This site asked a binder to handle greasy and charged surfaces at once. The target, a cupin type-2 domain-containing protein from Actinomycetota, offered aromatic and aliphatic side chains along its strands, with aspartates, histidines and arginines nearby. Covering the former meant finding partners for any polar groups buried along the way.

Target sequence: MLNHALVSTQWHDTDAVSVWWGRFDDGGASDLHRHAGATQVYVVLDGEFVVDDGETELRLGPRDTAIIGPGEPHRIRAVGNSEVMVITTPGLR

Starting nanobody: QVQLVESGGGLVQPRGSLRLSCAASGFIRNIASMSWYRQAPGKEREMVSTIRFLTGKINYSDSVKGRFTISRDNAKNTVYLHMNSLKPEDTAVYYCNAESPWSDPWGQGTQVTVSS

Folding the sequences together gives this model.
Amino acid sequence: MLNHALVSTQWHDTDAVSVWWGRFDDGGASDLHRHAGATQVYVVLDGEFVVDDGETELRLGPRDTAIIGPGEPHRIRAVGNSEVMVITTPGLR
Amino acid sequence: QVQLVESGGGLVQPRGSLRLSCAASGFIRNIASMSWYRQAPGKEREMVSTIRFLTGKINYSDSVKGRFTISRDNAKNTVYLHMNSLKPEDTAVYYCNAESPWSDPWGQGTQVTVSS
């Protein structure tokens, strides 16, 4: 992530679940990454995101969701100024 | 991007002590936790200790409880692993990891060798 495009805050930090909020400027992106032991759920709050695994892409608008299983490579990229909530279960260690 | 640099490894006698350091640089505001892992030859990488940034919660693997202590220096963005009562079984490459919902960087590793 070229970090000038991302502001984020962790809302909850428990063993069962971690909840984050993130704001991206247009074109801002996460790294391509994975979480070996956790499922991630993206919930778009505003704007649009593209979620990709290096092969296919899924475009998400407000109130759309995506789920990423354990160990699955993924990256999220903003189209326009956008906001997303990320829920991870179990929580990030 | 967050970059991690481990240091402090070396050769030590049994029952000795070492302090490992992991310095984080770059966009560090988004770190959820920092962890130490280790990998001995022929074995899988295993968790040693984790510290969560929001709550300060610390976890240790059973194999190191009571002997190792993780701590954090917020002013220097550095996490330490204080290793006491070292055993030959603690010989491994020790890796630092930082986890967030957006990335999962690893350091290059630092070798700890406990001579028998």

All structures and binding outcomes here were predicted, and none was tested by experiment. Numbering runs sequentially along each chain, without an antibody scheme. Every mutation was in the binder, and each variant was built on and compared with the current lead, initially the starting nanobody.

## Variant 1: position 50

Thr50→Ser removed a methyl group from a CDR2 residue that only grazed target Arg93. Predicted binding stayed flat, and the lead was unchanged. Serine grazed Arg93 too, so the methyl seemed dispensable. Binder Arg52 gained a hydrogen bond to the target's Leu92 backbone, while binder Glu99 lost one to the Arg93 backbone.

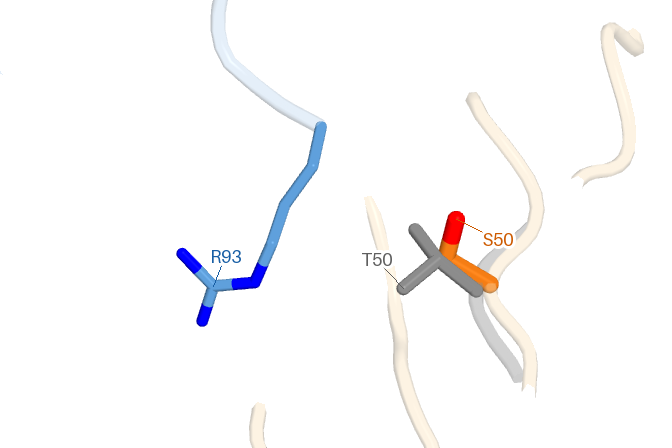
Thr50→Ser beside target Arg93, with the old side chain gray, the new one orange and target residues blue. These views use one predicted model apiece and draw its polar contacts as dashes; the text follows the consensus of the predictions, so the two can differ.

## Variant 2: positions 32, 54 and 99

Ala32→Ile, Leu54→Asn and Glu99→Ser touched all three CDRs. On the target, Ala32 had rested against Trp20 and Leu92, Leu54 against Gln10 and Asp13, and Glu99 had hydrogen-bonded to His35 and the Arg93 backbone. The mutations rendered the binder less potent in the prediction. It could not be placed reliably; crowding at 32 or lost bonds at 99 were plausible causes.

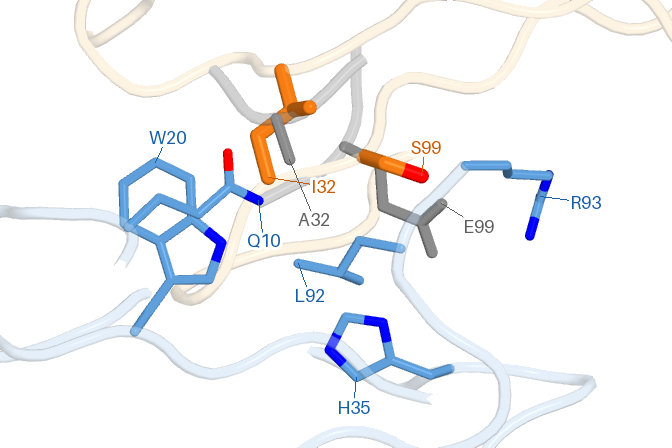
Ala32→Ile and Glu99→Ser with target Trp20, His35, Leu92 and Arg93.

## Variant 3: positions 27, 32 and 55

Ala32→Ile returned with Phe27→Thr and Thr55→Arg. Phe27 had leaned on target Asn3, and Thr55 had hydrogen-bonded to target Asp13. With these, the modelled binder appeared to bind less tightly. No dependable complex emerged. Arginine might seem a natural partner for aspartate, but it probably could not copy threonine's short-range bond.

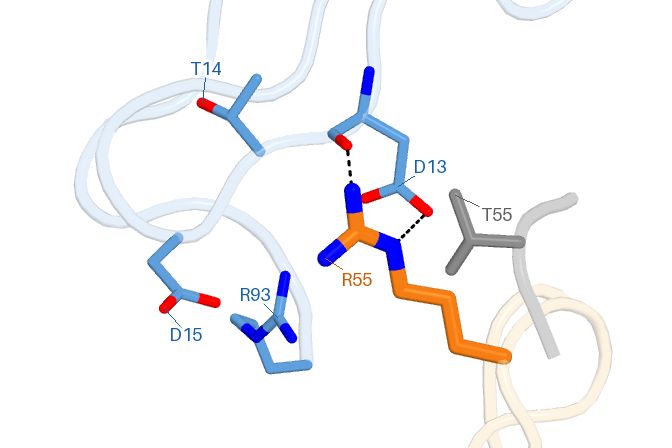
Thr55→Arg near target Asp13, Thr14 and Asp15.

## Variant 4: positions 50, 100 and 103

Thr50→Asp added a charge near target Arg93. Ser100→Phe and Ser103→Tyr replaced CDR3 serines that had, respectively, brushed target His35 and Leu92 and sat against target Asp31. What happened to predicted binding was that it fell. The pose became uncertain, perhaps because the loop had no room for the added rings.

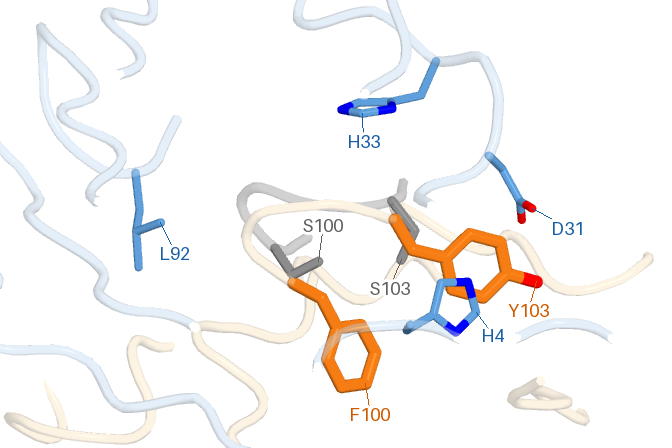
Ser103→Tyr and Ser100→Phe with target Asp31, His33 and Leu92.

## Variant 5: positions 32, 101 and 102

Ala32→Met accompanied Pro101→Ile and Trp102→Arg. Pro101 had lain against target Trp20 and Val86. Trp102 had filled a pocket lined by target Leu6, Gly22, Phe24, Ile76, Val84 and Val86, hydrogen-bonding to Ser8 and, through its backbone, to Asp31 and His33. Computed binding went down, with no settled pose. Putting a charge into so greasy a pocket was likely costly.

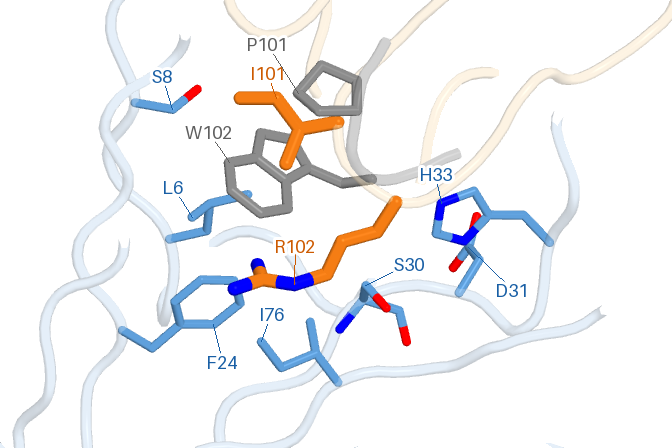
Trp102→Arg and Pro101→Ile, laid onto the earlier design's pose, with target Leu6, Ser8, Phe24 and Ile76.

## Variant 6: positions 31, 33 and 50

Ile31→Leu altered a faint contact with target Trp20. Ser33→Met and Thr50→Ile removed hydroxyls near target Arg93, whose backbone Ser33 had hydrogen-bonded. The set made the binder a weaker predicted partner. Its placement was unreliable, possibly because larger nonpolar groups suited this polar end of the target chain poorly.

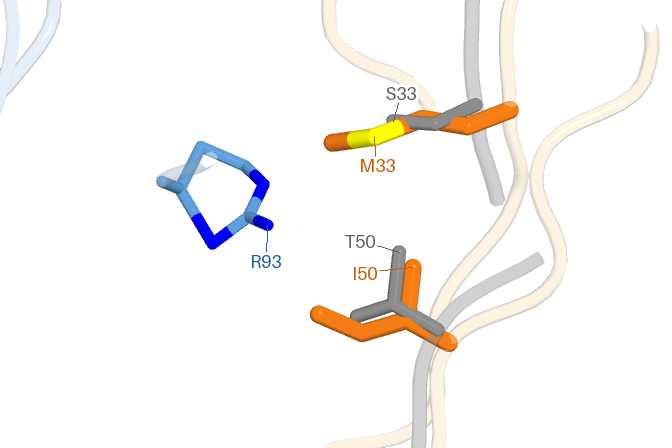
Ser33→Met and Thr50→Ile beside target Arg93.

## Variant 7: positions 100, 101 and 102

Ser100→Thr, Pro101→Ile and Trp102→Thr rewrote the stretch of CDR3 that reached past target His35 and Trp20 into the pocket. With them, the binder appeared to hold less tightly in the model, and had no convincing orientation. Threonine could hardly fill an indole's space, and losing proline may have loosened the loop.

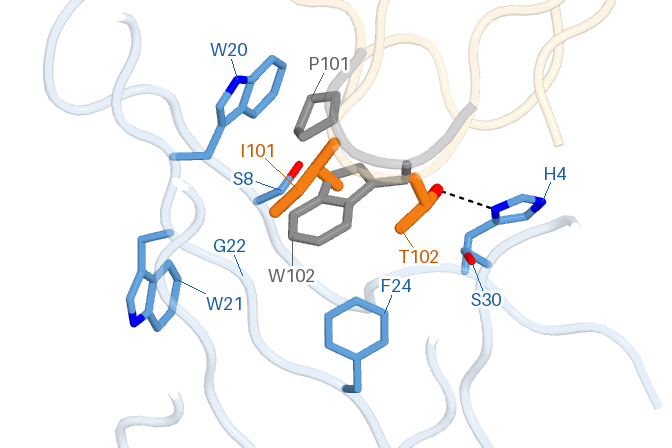
Trp102→Thr and Pro101→Ile with target Ser8, Trp20, Gly22 and Phe24.

## Variant 8: positions 52, 54 and 100

Arg52→Lys changed the residue that had formed salt bridges with target Asp13 and Asp15. Leu54→Tyr and Ser100→Arg added bulk near target Gln10 and His35, respectively. Predicted binding dropped, and the docking was uncertain. Lysine kept the charge but lacked the broad guanidinium group that may have been needed to span the carboxylates.

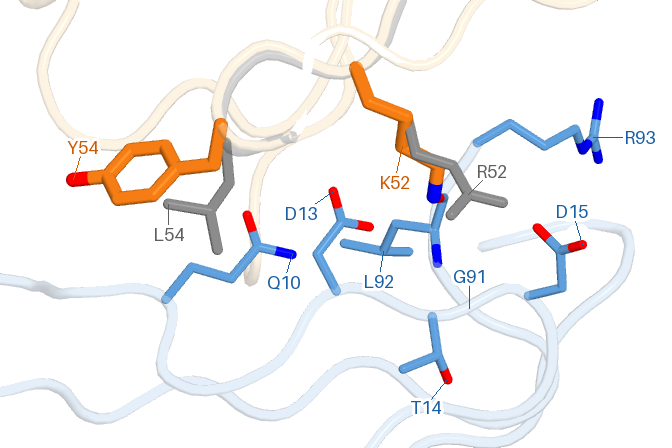
Arg52→Lys and Leu54→Tyr, laid onto the earlier design's pose, with target Gln10, Asp13 and Asp15.

## Variant 9: positions 30, 102 and 103

Asn30→Asp charged a residue that had touched target Leu6 and hydrogen-bonded to Ser8. Trp102→Met replaced the pocket residue, and Ser103→His its neighbor against target Asp31. Once these were applied, expected binding declined. No trustworthy pose remained. Methionine was hydrophobic, but offered neither a flat ring nor the indole NH, which may have mattered.

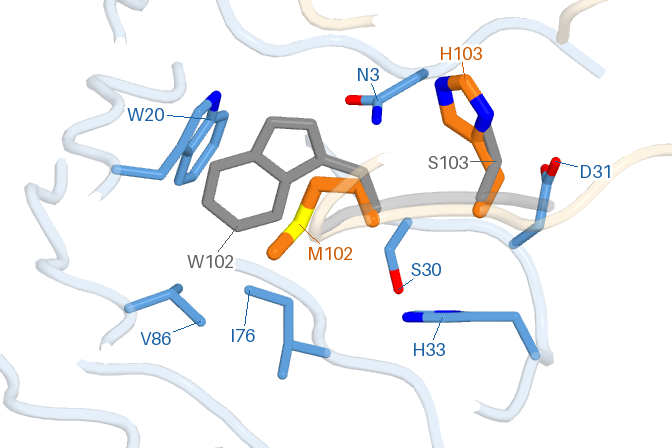
Trp102→Met and Ser103→His with target Trp20, Asp31, His33 and Val86.

## Variant 10: position 32

Ala32→Gly deleted the methyl that had rested on target Trp20 and Leu92. This rendered the binder far more potent in the prediction, and the variant became the current lead.

Glycine itself only skimmed target Gln10, Trp20 and Leu92. Binder Ser33 now lay against Leu92 but lost its hydrogen bond to the Arg93 backbone, while binder Thr50 and Arg52 gained bonds to the Arg93 and Leu92 backbones, respectively. The methyl had probably acted as a spacer, or restricted the loop's conformation, keeping its neighbors from settling.

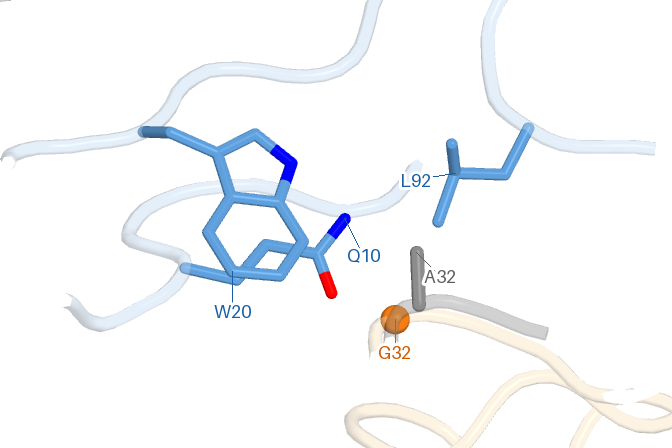
Ala32→Gly with target Gln10, Trp20 and Leu92.

## Variant 11: positions 30, 103 and 104

Asn30→Tyr gave up hydrogen bonds to target Leu6 and Ser8. It came with Ser103→Thr, against target Asp31, and Asp104→Ser, at a glancing contact with target Arg34. With these, the binder appeared to bind more tightly in the model, and all were carried forward.

Tyr30 lay along target Leu6, Val7 and Ser8. Thr103 reached target Leu2 and hydrogen-bonded to Asp31, and Ser104 met target His33. Binder Phe27 also picked up Leu2, while the hydrogen bonds of binder Arg52 and Glu99 shifted to target Thr14 and His35. Broader coverage of the target's N-terminal segment may have helped, though no mutation could be credited alone.

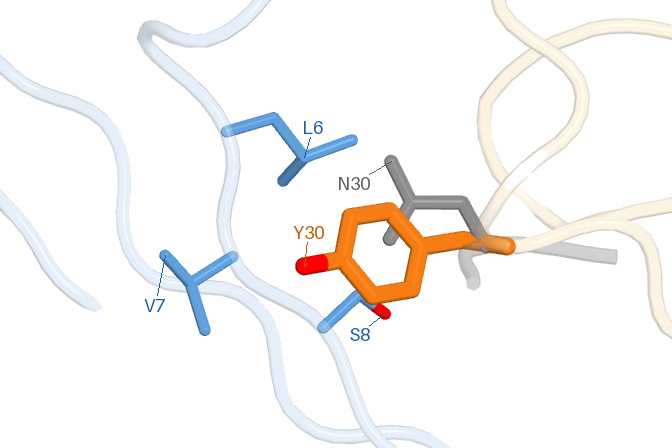
Asn30→Tyr along target Leu6, Val7 and Ser8.

## Variant 12: positions 27, 54 and 104

Phe27→Gly removed the ring covering target Leu2, Asn3 and His4. Leu54→Phe and Ser104→Gln enlarged residues against target Gln10 and His33, respectively. Predicted binding fell steeply, leaving no reliable complex. Stripping the aromatic cover was a likely contributor, although added bulk could also have interfered.

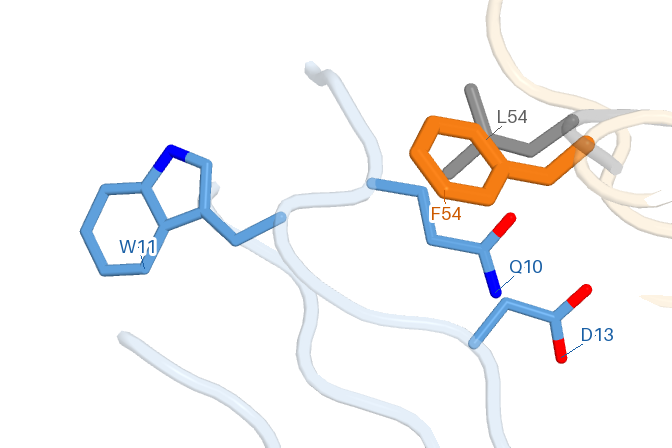
Leu54→Phe near target Gln10, Trp11 and Asp13.

## Variant 13: positions 28, 58 and 99

Ile28→Val and Ile58→Leu changed residues without persistent target contacts, while Glu99→Arg replaced the hydrogen-bond partner of target His35. With these applied, computed binding stayed level, and the lead stood. Arg99 lay against target Leu92 and bonded to the Leu92 and Arg93 backbones, and binder Ser33 and Asn59 gained contacts there too. However, binder Arg52 lost its bond to target Thr14, and Lys57 its salt bridge to target Asp15. Gains and losses perhaps cancelled.

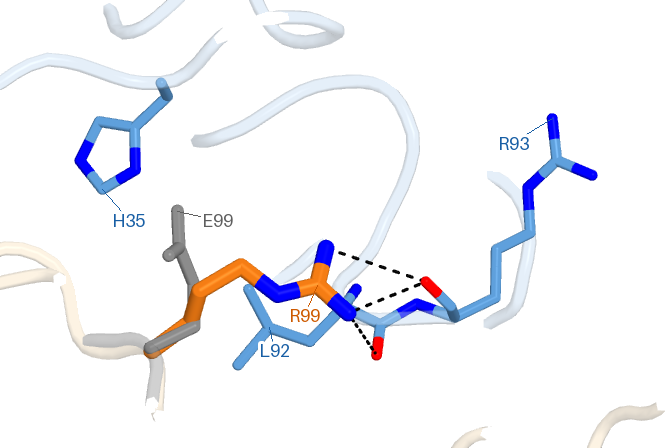
Glu99→Arg with target His35, Leu92 and Arg93.

## Variant 14: positions 54, 100 and 101

Leu54→Glu replaced a contact with target Gln10 and Asp13. Ser100→Thr altered a light touch near target His35, and Pro101→Arg removed the ring against target Trp20 and Val86. The combination left the binder much less potent by prediction, with no secure placement. An acid beside Asp13 and a cation on a nonpolar patch were both plausible liabilities.

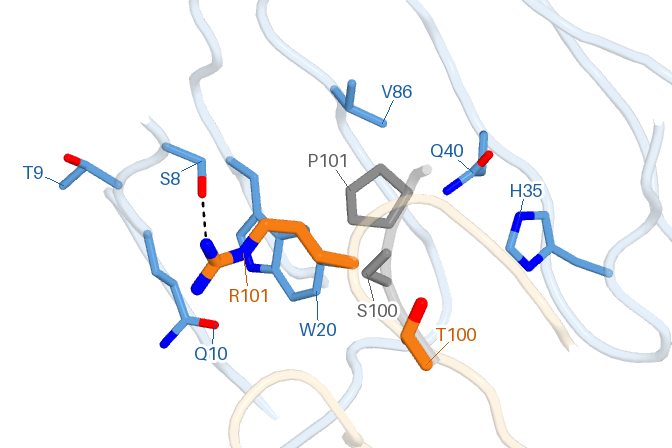
Pro101→Arg and Ser100→Thr with target Trp20, His35, Gln40 and Val86.

## Variant 15: positions 32, 102 and 103

Gly32→Ala restored the methyl near target Trp20, Thr103→Ser trimmed the residue against target Leu2 and Asp31, and Trp102→Phe shrank the ring in the pocket. The modelled binder appeared to bind far less tightly and could not be positioned with confidence. Undoing the favorable glycine probably contributed, so phenylalanine, which could not hydrogen-bond to target Ser8, was not cleanly tested.

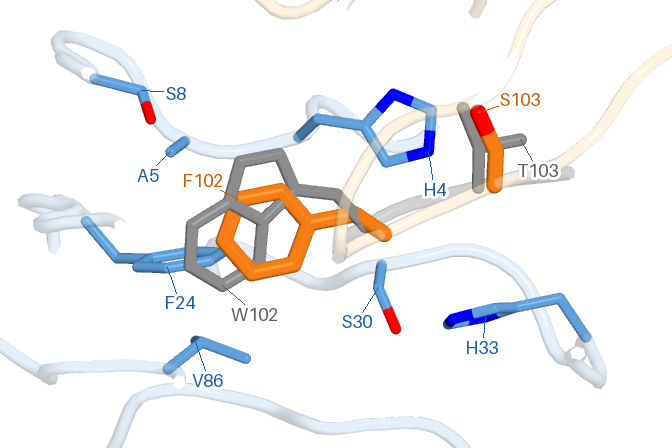
Trp102→Phe and Thr103→Ser with target Ser8, Phe24, His33 and Val86.

## Variant 16: positions 52, 54 and 55

Arg52→Lys, Leu54→Val and Thr55→Ile changed the CDR2 cluster around target Asp13, including Arg52's salt bridges to Asp13 and Asp15 and Thr55's hydrogen bonds. Predicted binding went down. Lys52 touched only target Arg93, while Val54 and Ile55 made no lasting contact. Binder Pro101 and Trp102 stayed engaged, adding target Leu92 and Trp21, respectively, which suggested that CDR3 could not make up for releasing the acidic patch.

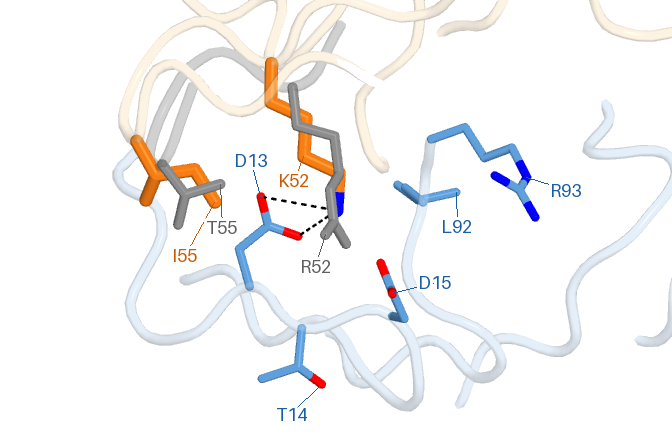
Arg52→Lys and Thr55→Ile with target Asp13, Asp15 and Arg93.

## Variant 17: positions 32, 57 and 102

Gly32→Gln added a side chain near target Trp20, Lys57→Tyr removed a salt bridge to target Asp15, and Trp102→His changed the pocket residue. Expected binding dropped sharply, and no pose was credible. Histidine was probably too small and polar for the pocket, and glutamine may have crowded the interface.

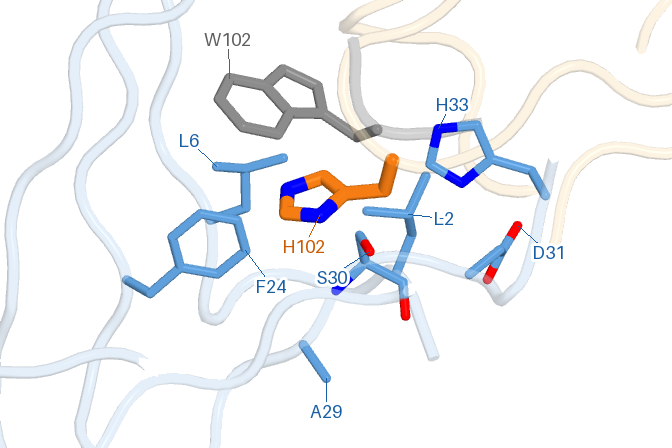
Trp102→His, laid onto the earlier design's pose, with target Leu2, Leu6, Phe24 and His33.

## Variant 18: positions 27, 32 and 55

Phe27→Ser, Gly32→Asp and Thr55→Arg changed residues facing target Leu2, Trp20 and Asp13, respectively. They made the binder far weaker in the prediction. With the pose unresolved, the cause was uncertain, but a carboxylate between target Trp20 and Leu92 would likely have been hard to bury.

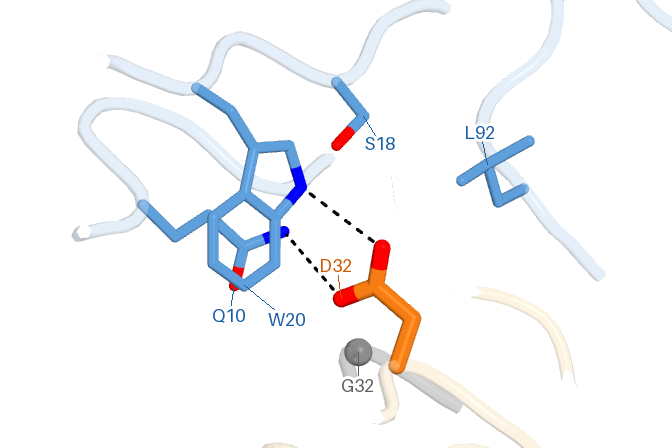
Gly32→Asp with target Gln10, Trp20 and Leu92.

## Variant 19: positions 34, 58 and 99

Ile58→Leu and Glu99→Arg returned, now with Met34→Ile. Only Glu99 had held a steady target contact, to His35. With these, the modelled binder appeared to bind more tightly and became the current lead.

Arg99 again lay against target Leu92 and bonded to the Leu92 and Arg93 backbones. Binder Asn59 met Arg93, and binder Arg52 lost its bond to target Thr14. Unlike variant 13, this one had Ile34 and kept Ile28. Neither position engaged the target, so the contacts did not explain the difference; an effect on CDR1's shape was possible.

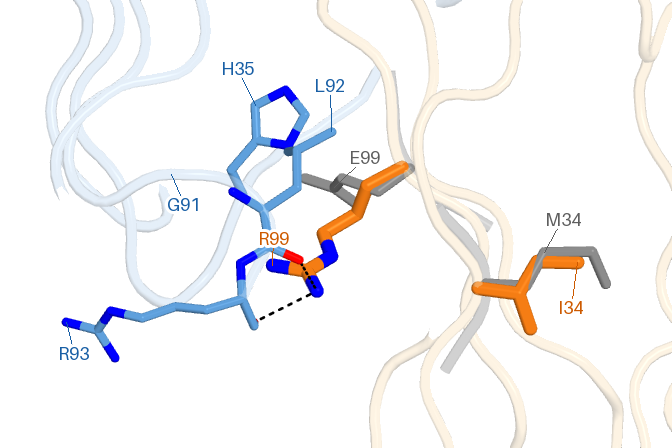
Glu99→Arg and Met34→Ile with target His35, Leu92 and Arg93.

## What the target wanted

Variant 19 was the best design overall, with a confidently modelled interface and far better predicted binding than the start. It carried Asn30→Tyr, Ala32→Gly, Met34→Ile, Ile58→Leu, Glu99→Arg, Ser103→Thr and Asp104→Ser.

Final sequence: QVQLVESGGGLVQPRGSLRLSCAASGFIRYIGSISWYRQAPGKEREMVSTIRFLTGKLNYSDSVKGRFTISRDNAKNTVYLHMNSLKPEDTAVYYCNARSPWTSPWGQGTQVTVSS

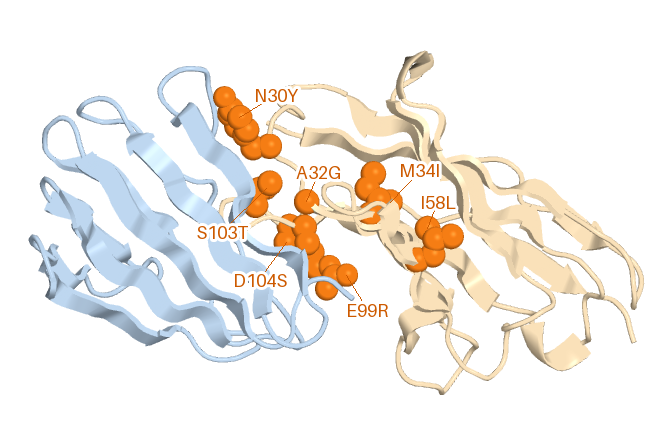
The whole final complex, with the target pale blue, the binder pale orange and side chains that differ from the start as orange spheres.

The predictions favored a hydrophobic anchor with polar support. Binder Trp102 filled the pocket around target Leu6, Phe24, Val84 and Val86 and hydrogen-bonded to Ser8, flanked by binder Pro101 on target Trp20 and binder Thr103 on target Asp31. Aromatics at binder positions 27 and 30 covered the target's N-terminal segment, and glycine at 32 gave the only gain traceable to a single mutation.

In CDR2, the models favored Arg52 and Thr55 as partners for the target's acidic Asp13–Asp15 patch, with Leu54 alongside. Binder Arg99 suited the backbone of target Leu92 and Arg93, though it accompanied a gain in only one of its two settings.

The predictions argued against a side chain at binder position 32, bulk at 100 or 103, and replacing Phe27, Pro101, Trp102 or the CDR2 cluster. Most of those warnings came from combined mutations, so they applied more firmly to the combinations than to any single residue.